Client: The target is ClpS, the ATP-dependent Clp protease adapter protein, from the Terrabacteria group: MSTDVLERRSPENATIRKPAPRYKVLLHNDDYNSMEYVVQSLMQTVAGMTQPQAVDIMMEAHTNGLALVITCVQEHAEFYSETLNNLGLISTIEPDE

My starting nanobody, numbered sequentially, is: QVQLQESGGGLVQAGGSLRLSCAKSGRSSSTHDMGWFRQAPGKEREFVAAIYDFVDSANYADSVKGRFTILRDKGMNTAYLQMNSLEPEDTAVYYCAASGRMSFRPRSIQFWGQGTQVTVSS

Consultant: Every structure and outcome here is a computed prediction, not a laboratory measurement.

Client: The binder's Ser103, in CDR3, makes a backbone hydrogen bond with target Asp30, and both touches and hydrogen-bonds to Asp31. Does serine 103 to threonine make it stick better?

Consultant: No, predicted binding is worse, and no reliable pose emerges. Threonine keeps the hydroxyl, so its extra methyl may crowd this acidic target loop.

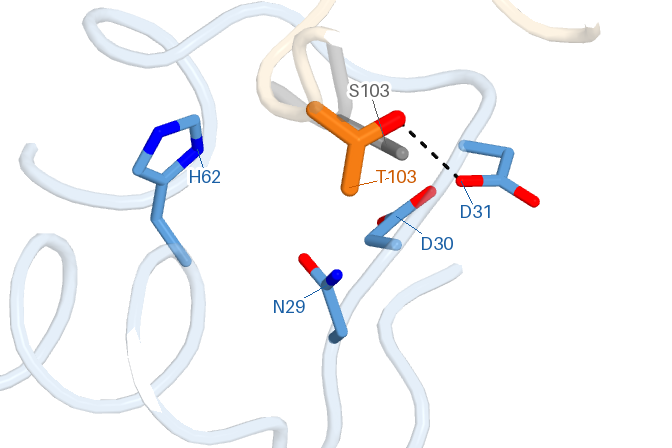
Serine 103 to threonine near Asp30 and Asp31, with the old side chain gray, the new one orange and target residues blue. Dashes in these pictures mark polar contacts in a single prediction; the text counts only contacts that most of the models share.

Client: The binder's Arg101 lies against target Asp31 and Tyr32, and its Arg105 forms a salt bridge with Asp31. What is the impact of arginine 101 to tryptophan with arginine 105 to glutamine?

Consultant: Predicted binding strength decreases, and the pose is uncertain. Removing two positive charges beside an aspartate could be the cause, though neither mutation is isolated.

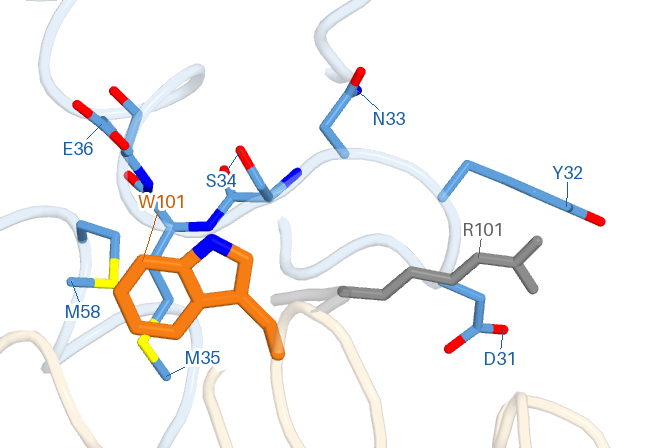
Arginine 101 to tryptophan, overlaid on the earlier pose near target Asp31 and Tyr32.

Client: Suppose arginine 105 to proline were introduced alone, at that salt bridge to Asp31. What would happen?

Consultant: Binding would probably weaken, with no dependable pose predicted. Proline cannot pair with the aspartate, and it may also distort CDR3.

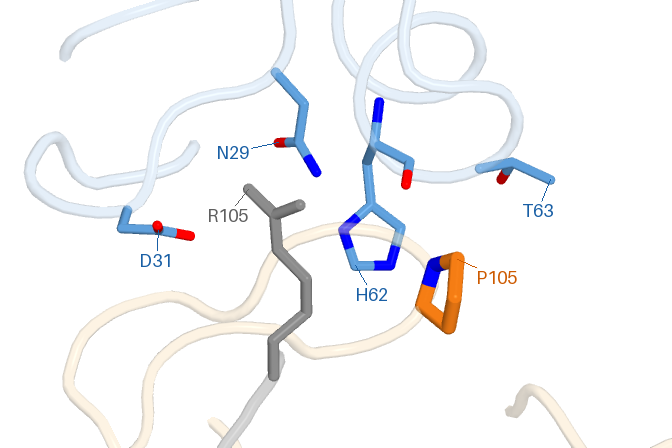
Arginine 105 to proline, overlaid on the earlier pose near target Asp31.

Client: Arg101 and Ser103 both contact the target's Asp31. Is arginine 101 to tyrosine with serine 103 to isoleucine tolerated?

Consultant: No, predicted affinity is lost, and the placement is unclear. The pair removes a charge and a hydroxyl that both seem suited to an acidic surface.

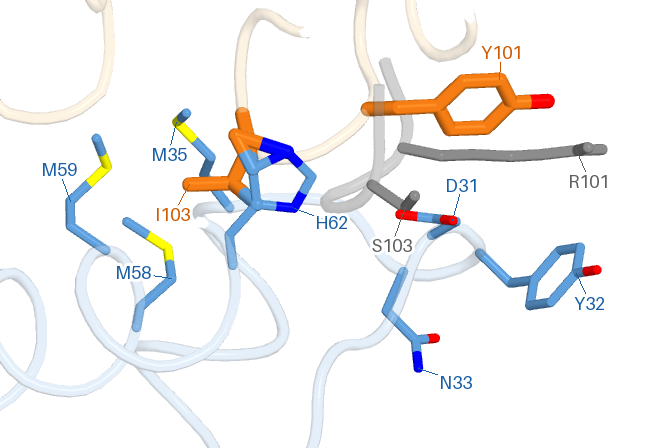
Arginine 101 to tyrosine and serine 103 to isoleucine, near target Asp31 and Tyr32.

Client: The binder's Val55, in CDR2, rests on target Met59, while its Arg107 touches Asp31 and forms a salt bridge with it. Would you expect valine 55 to phenylalanine with arginine 107 to isoleucine to loosen the hold?

Consultant: Yes, the modelled hold loosens, with no trustworthy pose. The ring may be too bulky against the target helix, or isoleucine may be a poor neighbor for Asp31.

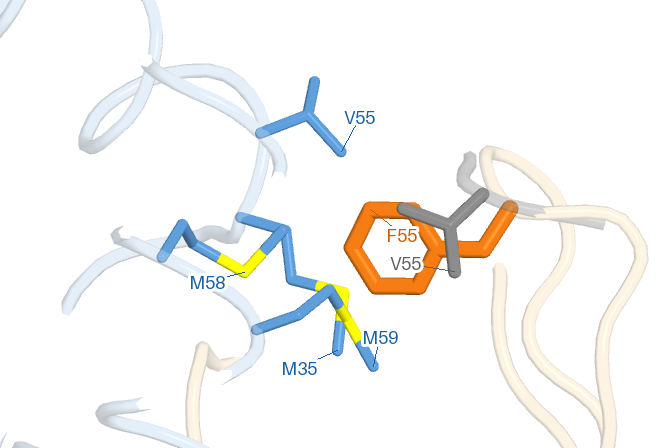
Valine 55 to phenylalanine, overlaid on the earlier pose near the target's Val55 and Met59.

Client: Ser103 hydrogen-bonds to target Asp30 and Asp31. Is serine 103 to proline likely to be harmful?

Consultant: Yes, it is predicted to be harmful, and the pose is unresolved. Proline has neither a hydroxyl nor a backbone NH, so it probably cannot keep both bonds. The starting sequence remains the working design.

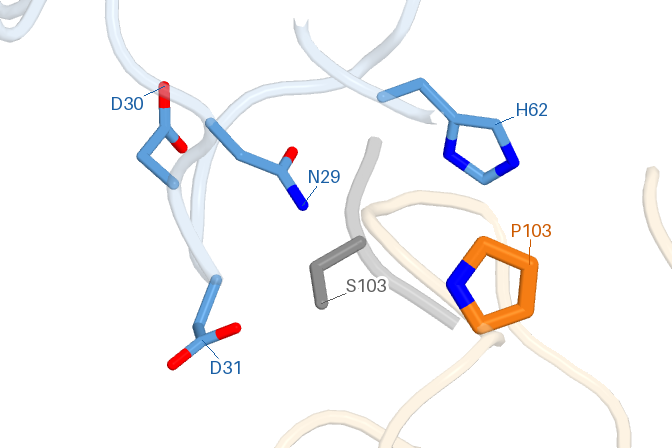
Serine 103 to proline, overlaid on the earlier pose near target Asp30 and Asp31.

Client: The binder's Ser57 has no consistent target contact, and Arg101 lies against Asp31 and Tyr32. Does serine 57 to glutamine with arginine 101 to asparagine improve binding?

Consultant: Yes, predicted binding improves, and this becomes the working design. Gln57 grazes the target's Val55 and Met59. Asn101 keeps both neighbors and adds a hydrogen bond to the Asp31 backbone. Elsewhere, the binder's Met102 gains contact with Asp30, while Arg107 loses touch with Asp31. Glutamine's longer reach or the new bond might help, but neither mutation can take the credit alone.

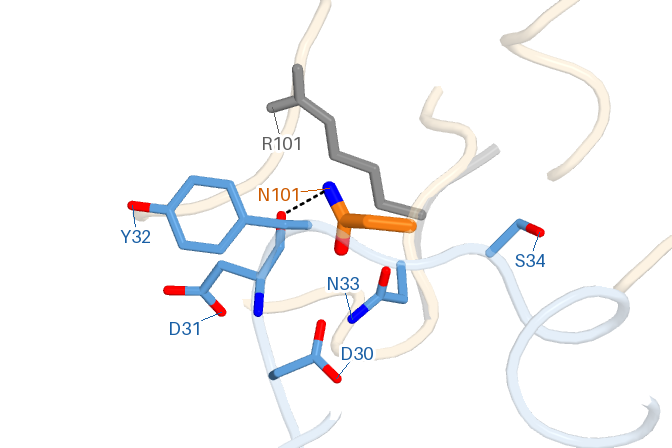
Arginine 101 to asparagine, near target Asp31 and Tyr32.

Client: With Gln57 grazing that helix and Ser103 bonded to target Asp30 and Asp31, what do glutamine 57 to leucine and serine 103 to tyrosine do together?

Consultant: Predicted binding strength decreases sharply, leaving no credible pose. Tyrosine may be too large for serine's place, although leucine could contribute.

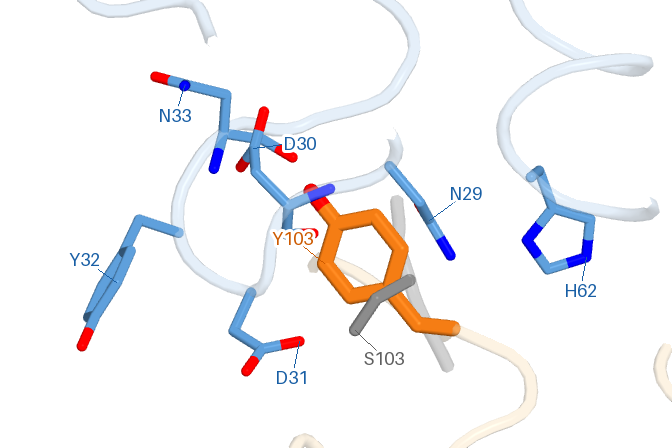
Serine 103 to tyrosine, overlaid on the earlier pose near target Asp30 and Asp31.

Client: The binder's Asn59 brushes target Met59, His62 and Thr63, and its Phe104 brushes His62. Suppose I introduce asparagine 59 to alanine and phenylalanine 104 to valine?

Consultant: Binding would probably weaken, and the predicted pose is uncertain. Such light contacts hardly explain that; these residues may support the shape of the binder's loops.

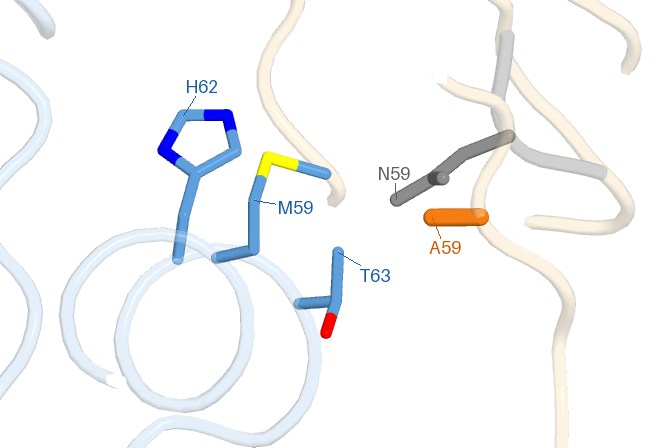
Asparagine 59 to alanine, near the target's Met59, His62 and Thr63.

Client: The binder's Phe54 covers target Met35, Glu36 and Val39. Its Met102 sits among Asn29, Asp30, Met35, Val38, Met58, Ala61 and His62, with its backbone hydrogen-bonded to Asn33 and His62. Is phenylalanine 54 to valine with methionine 102 to asparagine tolerated?

Consultant: No, much of the predicted affinity is lost, and no firm pose remains. Valine offers less surface and asparagine puts a short polar group in a largely hydrophobic pocket, so either could be responsible.

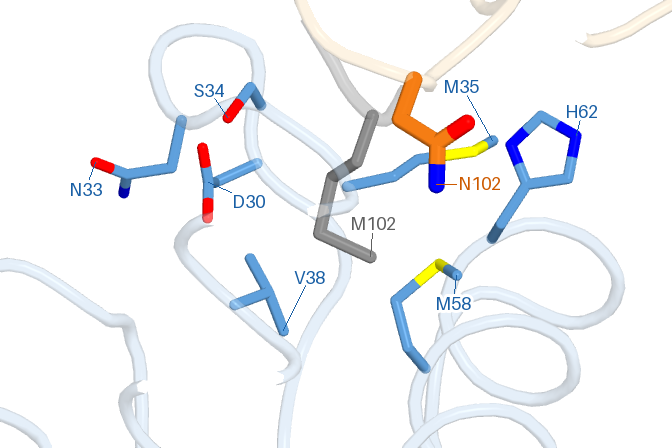
Methionine 102 to asparagine, overlaid on the earlier pose near target Met35, Val38, Met58 and His62.

Client: Ser103 bonds to target Asp30 and Asp31, and the binder's Ser108 touches Asp31. Would serine 103 to isoleucine with serine 108 to lysine loosen the hold?

Consultant: Yes, the modelled hold loosens greatly, without a reliable pose. Lysine might seem a match for aspartate, but its own effect is hidden here. Every replacement of Ser103 so far accompanies a predicted loss, suggesting that small size and a hydroxyl both matter.

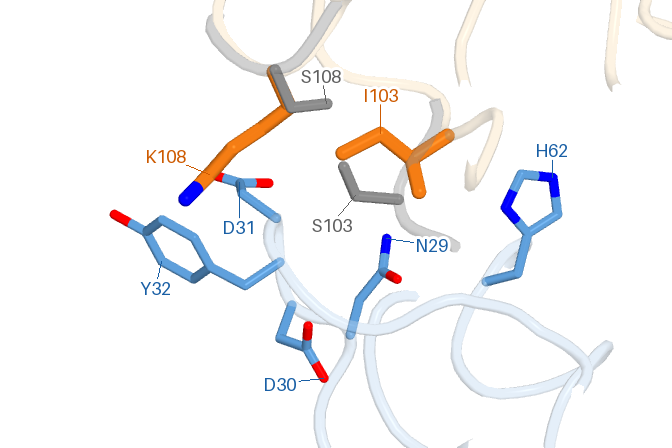
Serine 103 to isoleucine and serine 108 to lysine, overlaid on the earlier pose near target Asp30 and Asp31.

Client: Phe104 only skims the target's His62. Is phenylalanine 104 to isoleucine, by itself, likely to be harmful?

Consultant: Yes, likely harmful, with an unsettled pose in the prediction. The contacts do not explain it, but since isoleucine is also hydrophobic, the ring's shape may be what CDR3 needs.

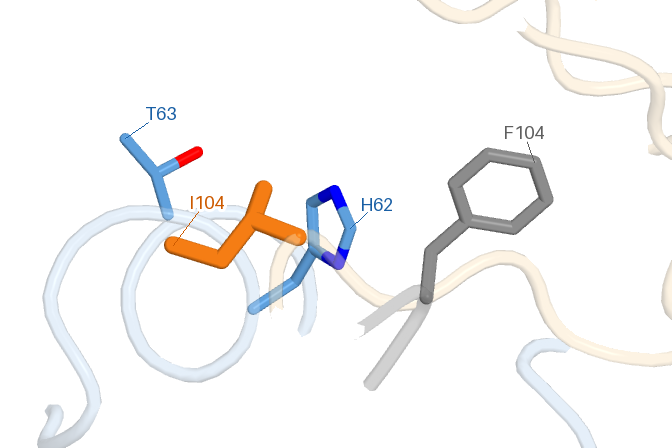
Phenylalanine 104 to isoleucine, overlaid on the earlier pose near target His62 and Thr63.

Client: Met102 occupies the pocket lined by target Met35, Val38 and Met58, while Arg107 now has no stable contact. Do methionine 102 to tryptophan and arginine 107 to threonine make the binder stick better?

Consultant: Yes, predicted binding improves greatly, making this the working design. Trp102 keeps methionine's contacts and backbone bonds, adds contact with target Leu27, His28 and Asn33, and hydrogen-bonds to Asp30, including its backbone. Thr107 just brushes Asp31. The larger ring plausibly fills the pocket more fully while offering an NH to its polar side, though the two mutations are not separated.

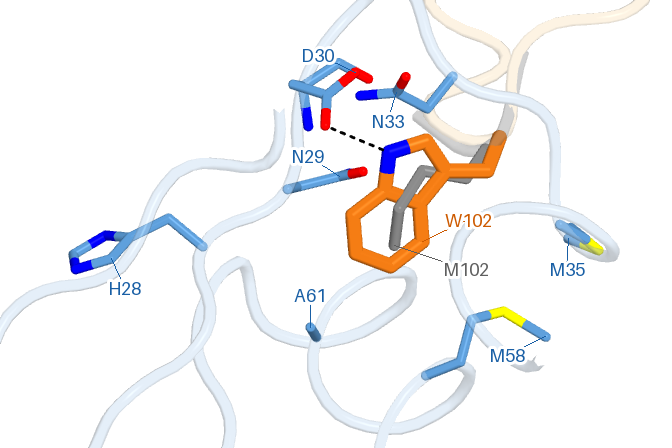
Methionine 102 to tryptophan, among target His28, Asn29, Asp30, Met35 and Met58.

Client: Asn101 touches target Asp31 and Tyr32 and bonds to the Asp31 backbone, while Phe104 skims His62. What is the impact of asparagine 101 to glutamine with phenylalanine 104 to serine?

Consultant: Predicted binding strength decreases steeply, and the placement is doubtful. Glutamine's extra length might misplace the amide, but losing the ring at 104 is also suspect, given the isoleucine result.

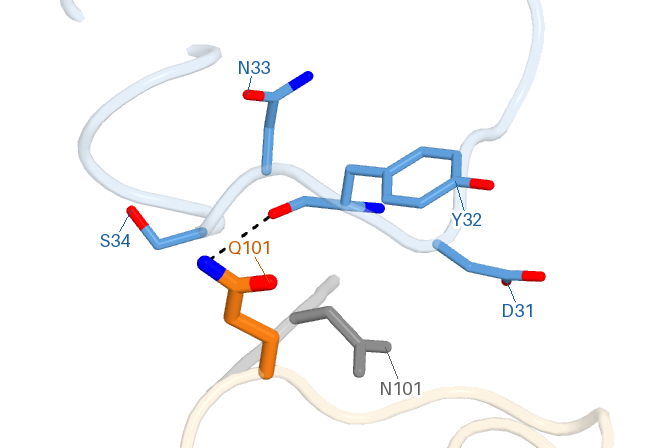
Asparagine 101 to glutamine, near target Asp31 and Tyr32.

Client: Suppose asparagine 101 to arginine were introduced alone, restoring the original residue beside Asp31 and Tyr32?

Consultant: Binding would likely improve a great deal, so this becomes the working design. Arg101 keeps both neighbors but lacks the backbone hydrogen bond. Trp102 gains contact with target Ser34, Arg105 settles against Asp31 and Thr107 hydrogen-bonds to it, while Ser103 no longer packs against it.

Arginine's positive charge probably suits this acidic loop, although it shows no salt bridge. The earlier gain with asparagine may therefore have come from Gln57, or the preference may depend on the residues at 102 and 107.

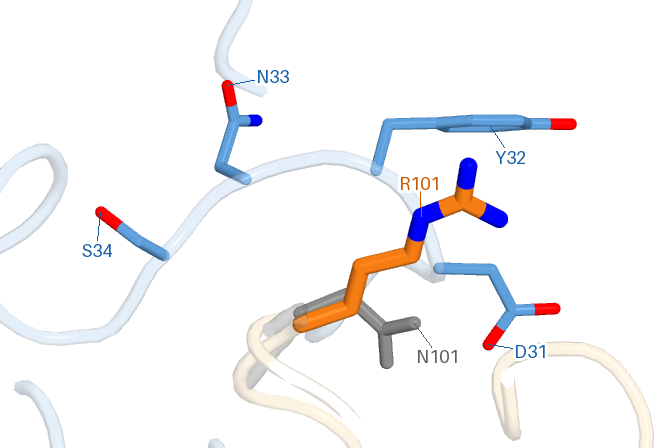
Asparagine 101 to arginine, near target Asp31, Tyr32 and Ser34.

Client: The binder's Tyr52 rests on target Met35 and His62 and hydrogen-bonds to His62, while its Asn59 brushes Met59, His62 and Thr63. Is tyrosine 52 to tryptophan with asparagine 59 to glycine tolerated?

Consultant: No, predicted affinity falls heavily, with no convincing pose. Tryptophan lacks tyrosine's hydroxyl and glycine may make CDR2 too flexible; either could matter.

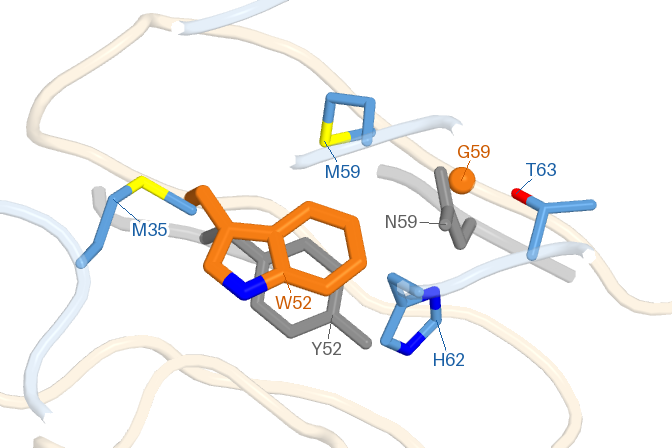
Tyrosine 52 to tryptophan and asparagine 59 to glycine, near the target's Met35, Met59 and His62.

Client: Which design is best overall?

Consultant: The working design, carrying serine 57 to glutamine, methionine 102 to tryptophan and arginine 107 to threonine. It has a confidently modelled interface and is predicted to bind far better than the start: QVQLQESGGGLVQAGGSLRLSCAKSGRSSSTHDMGWFRQAPGKEREFVAAIYDFVDQANYADSVKGRFTILRDKGMNTAYLQMNSLEPEDTAVYYCAASGRWSFRPTSIQFWGQGTQVTVSS

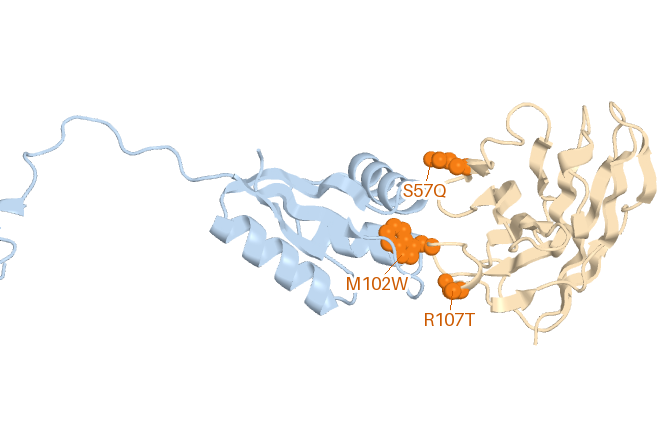
The final complex, with the target pale blue, the binder pale orange and side chains that differ from the start as orange spheres.

Client: What does this target want from a binder?

Consultant: The predictions favor tryptophan at binder position 102, filling the pocket around target Met35, Val38 and Met58 and hydrogen-bonding to Asp30. Around target Asp31, they favor positive charges and small hydroxyl groups: Arg101, Ser103, Arg105, Thr107 and Ser108. Against the target's helices, the best design keeps aromatic Tyr52 and Phe54, compact Val55 and polar Gln57, though these are only ever varied alongside other mutations.

The predictions argue against replacing Ser103, even with threonine, against proline at 105 and, less certainly, against a short polar residue at 102. They also favor keeping Phe104, where even a conservative swap lowers predicted binding despite how little it touches the target.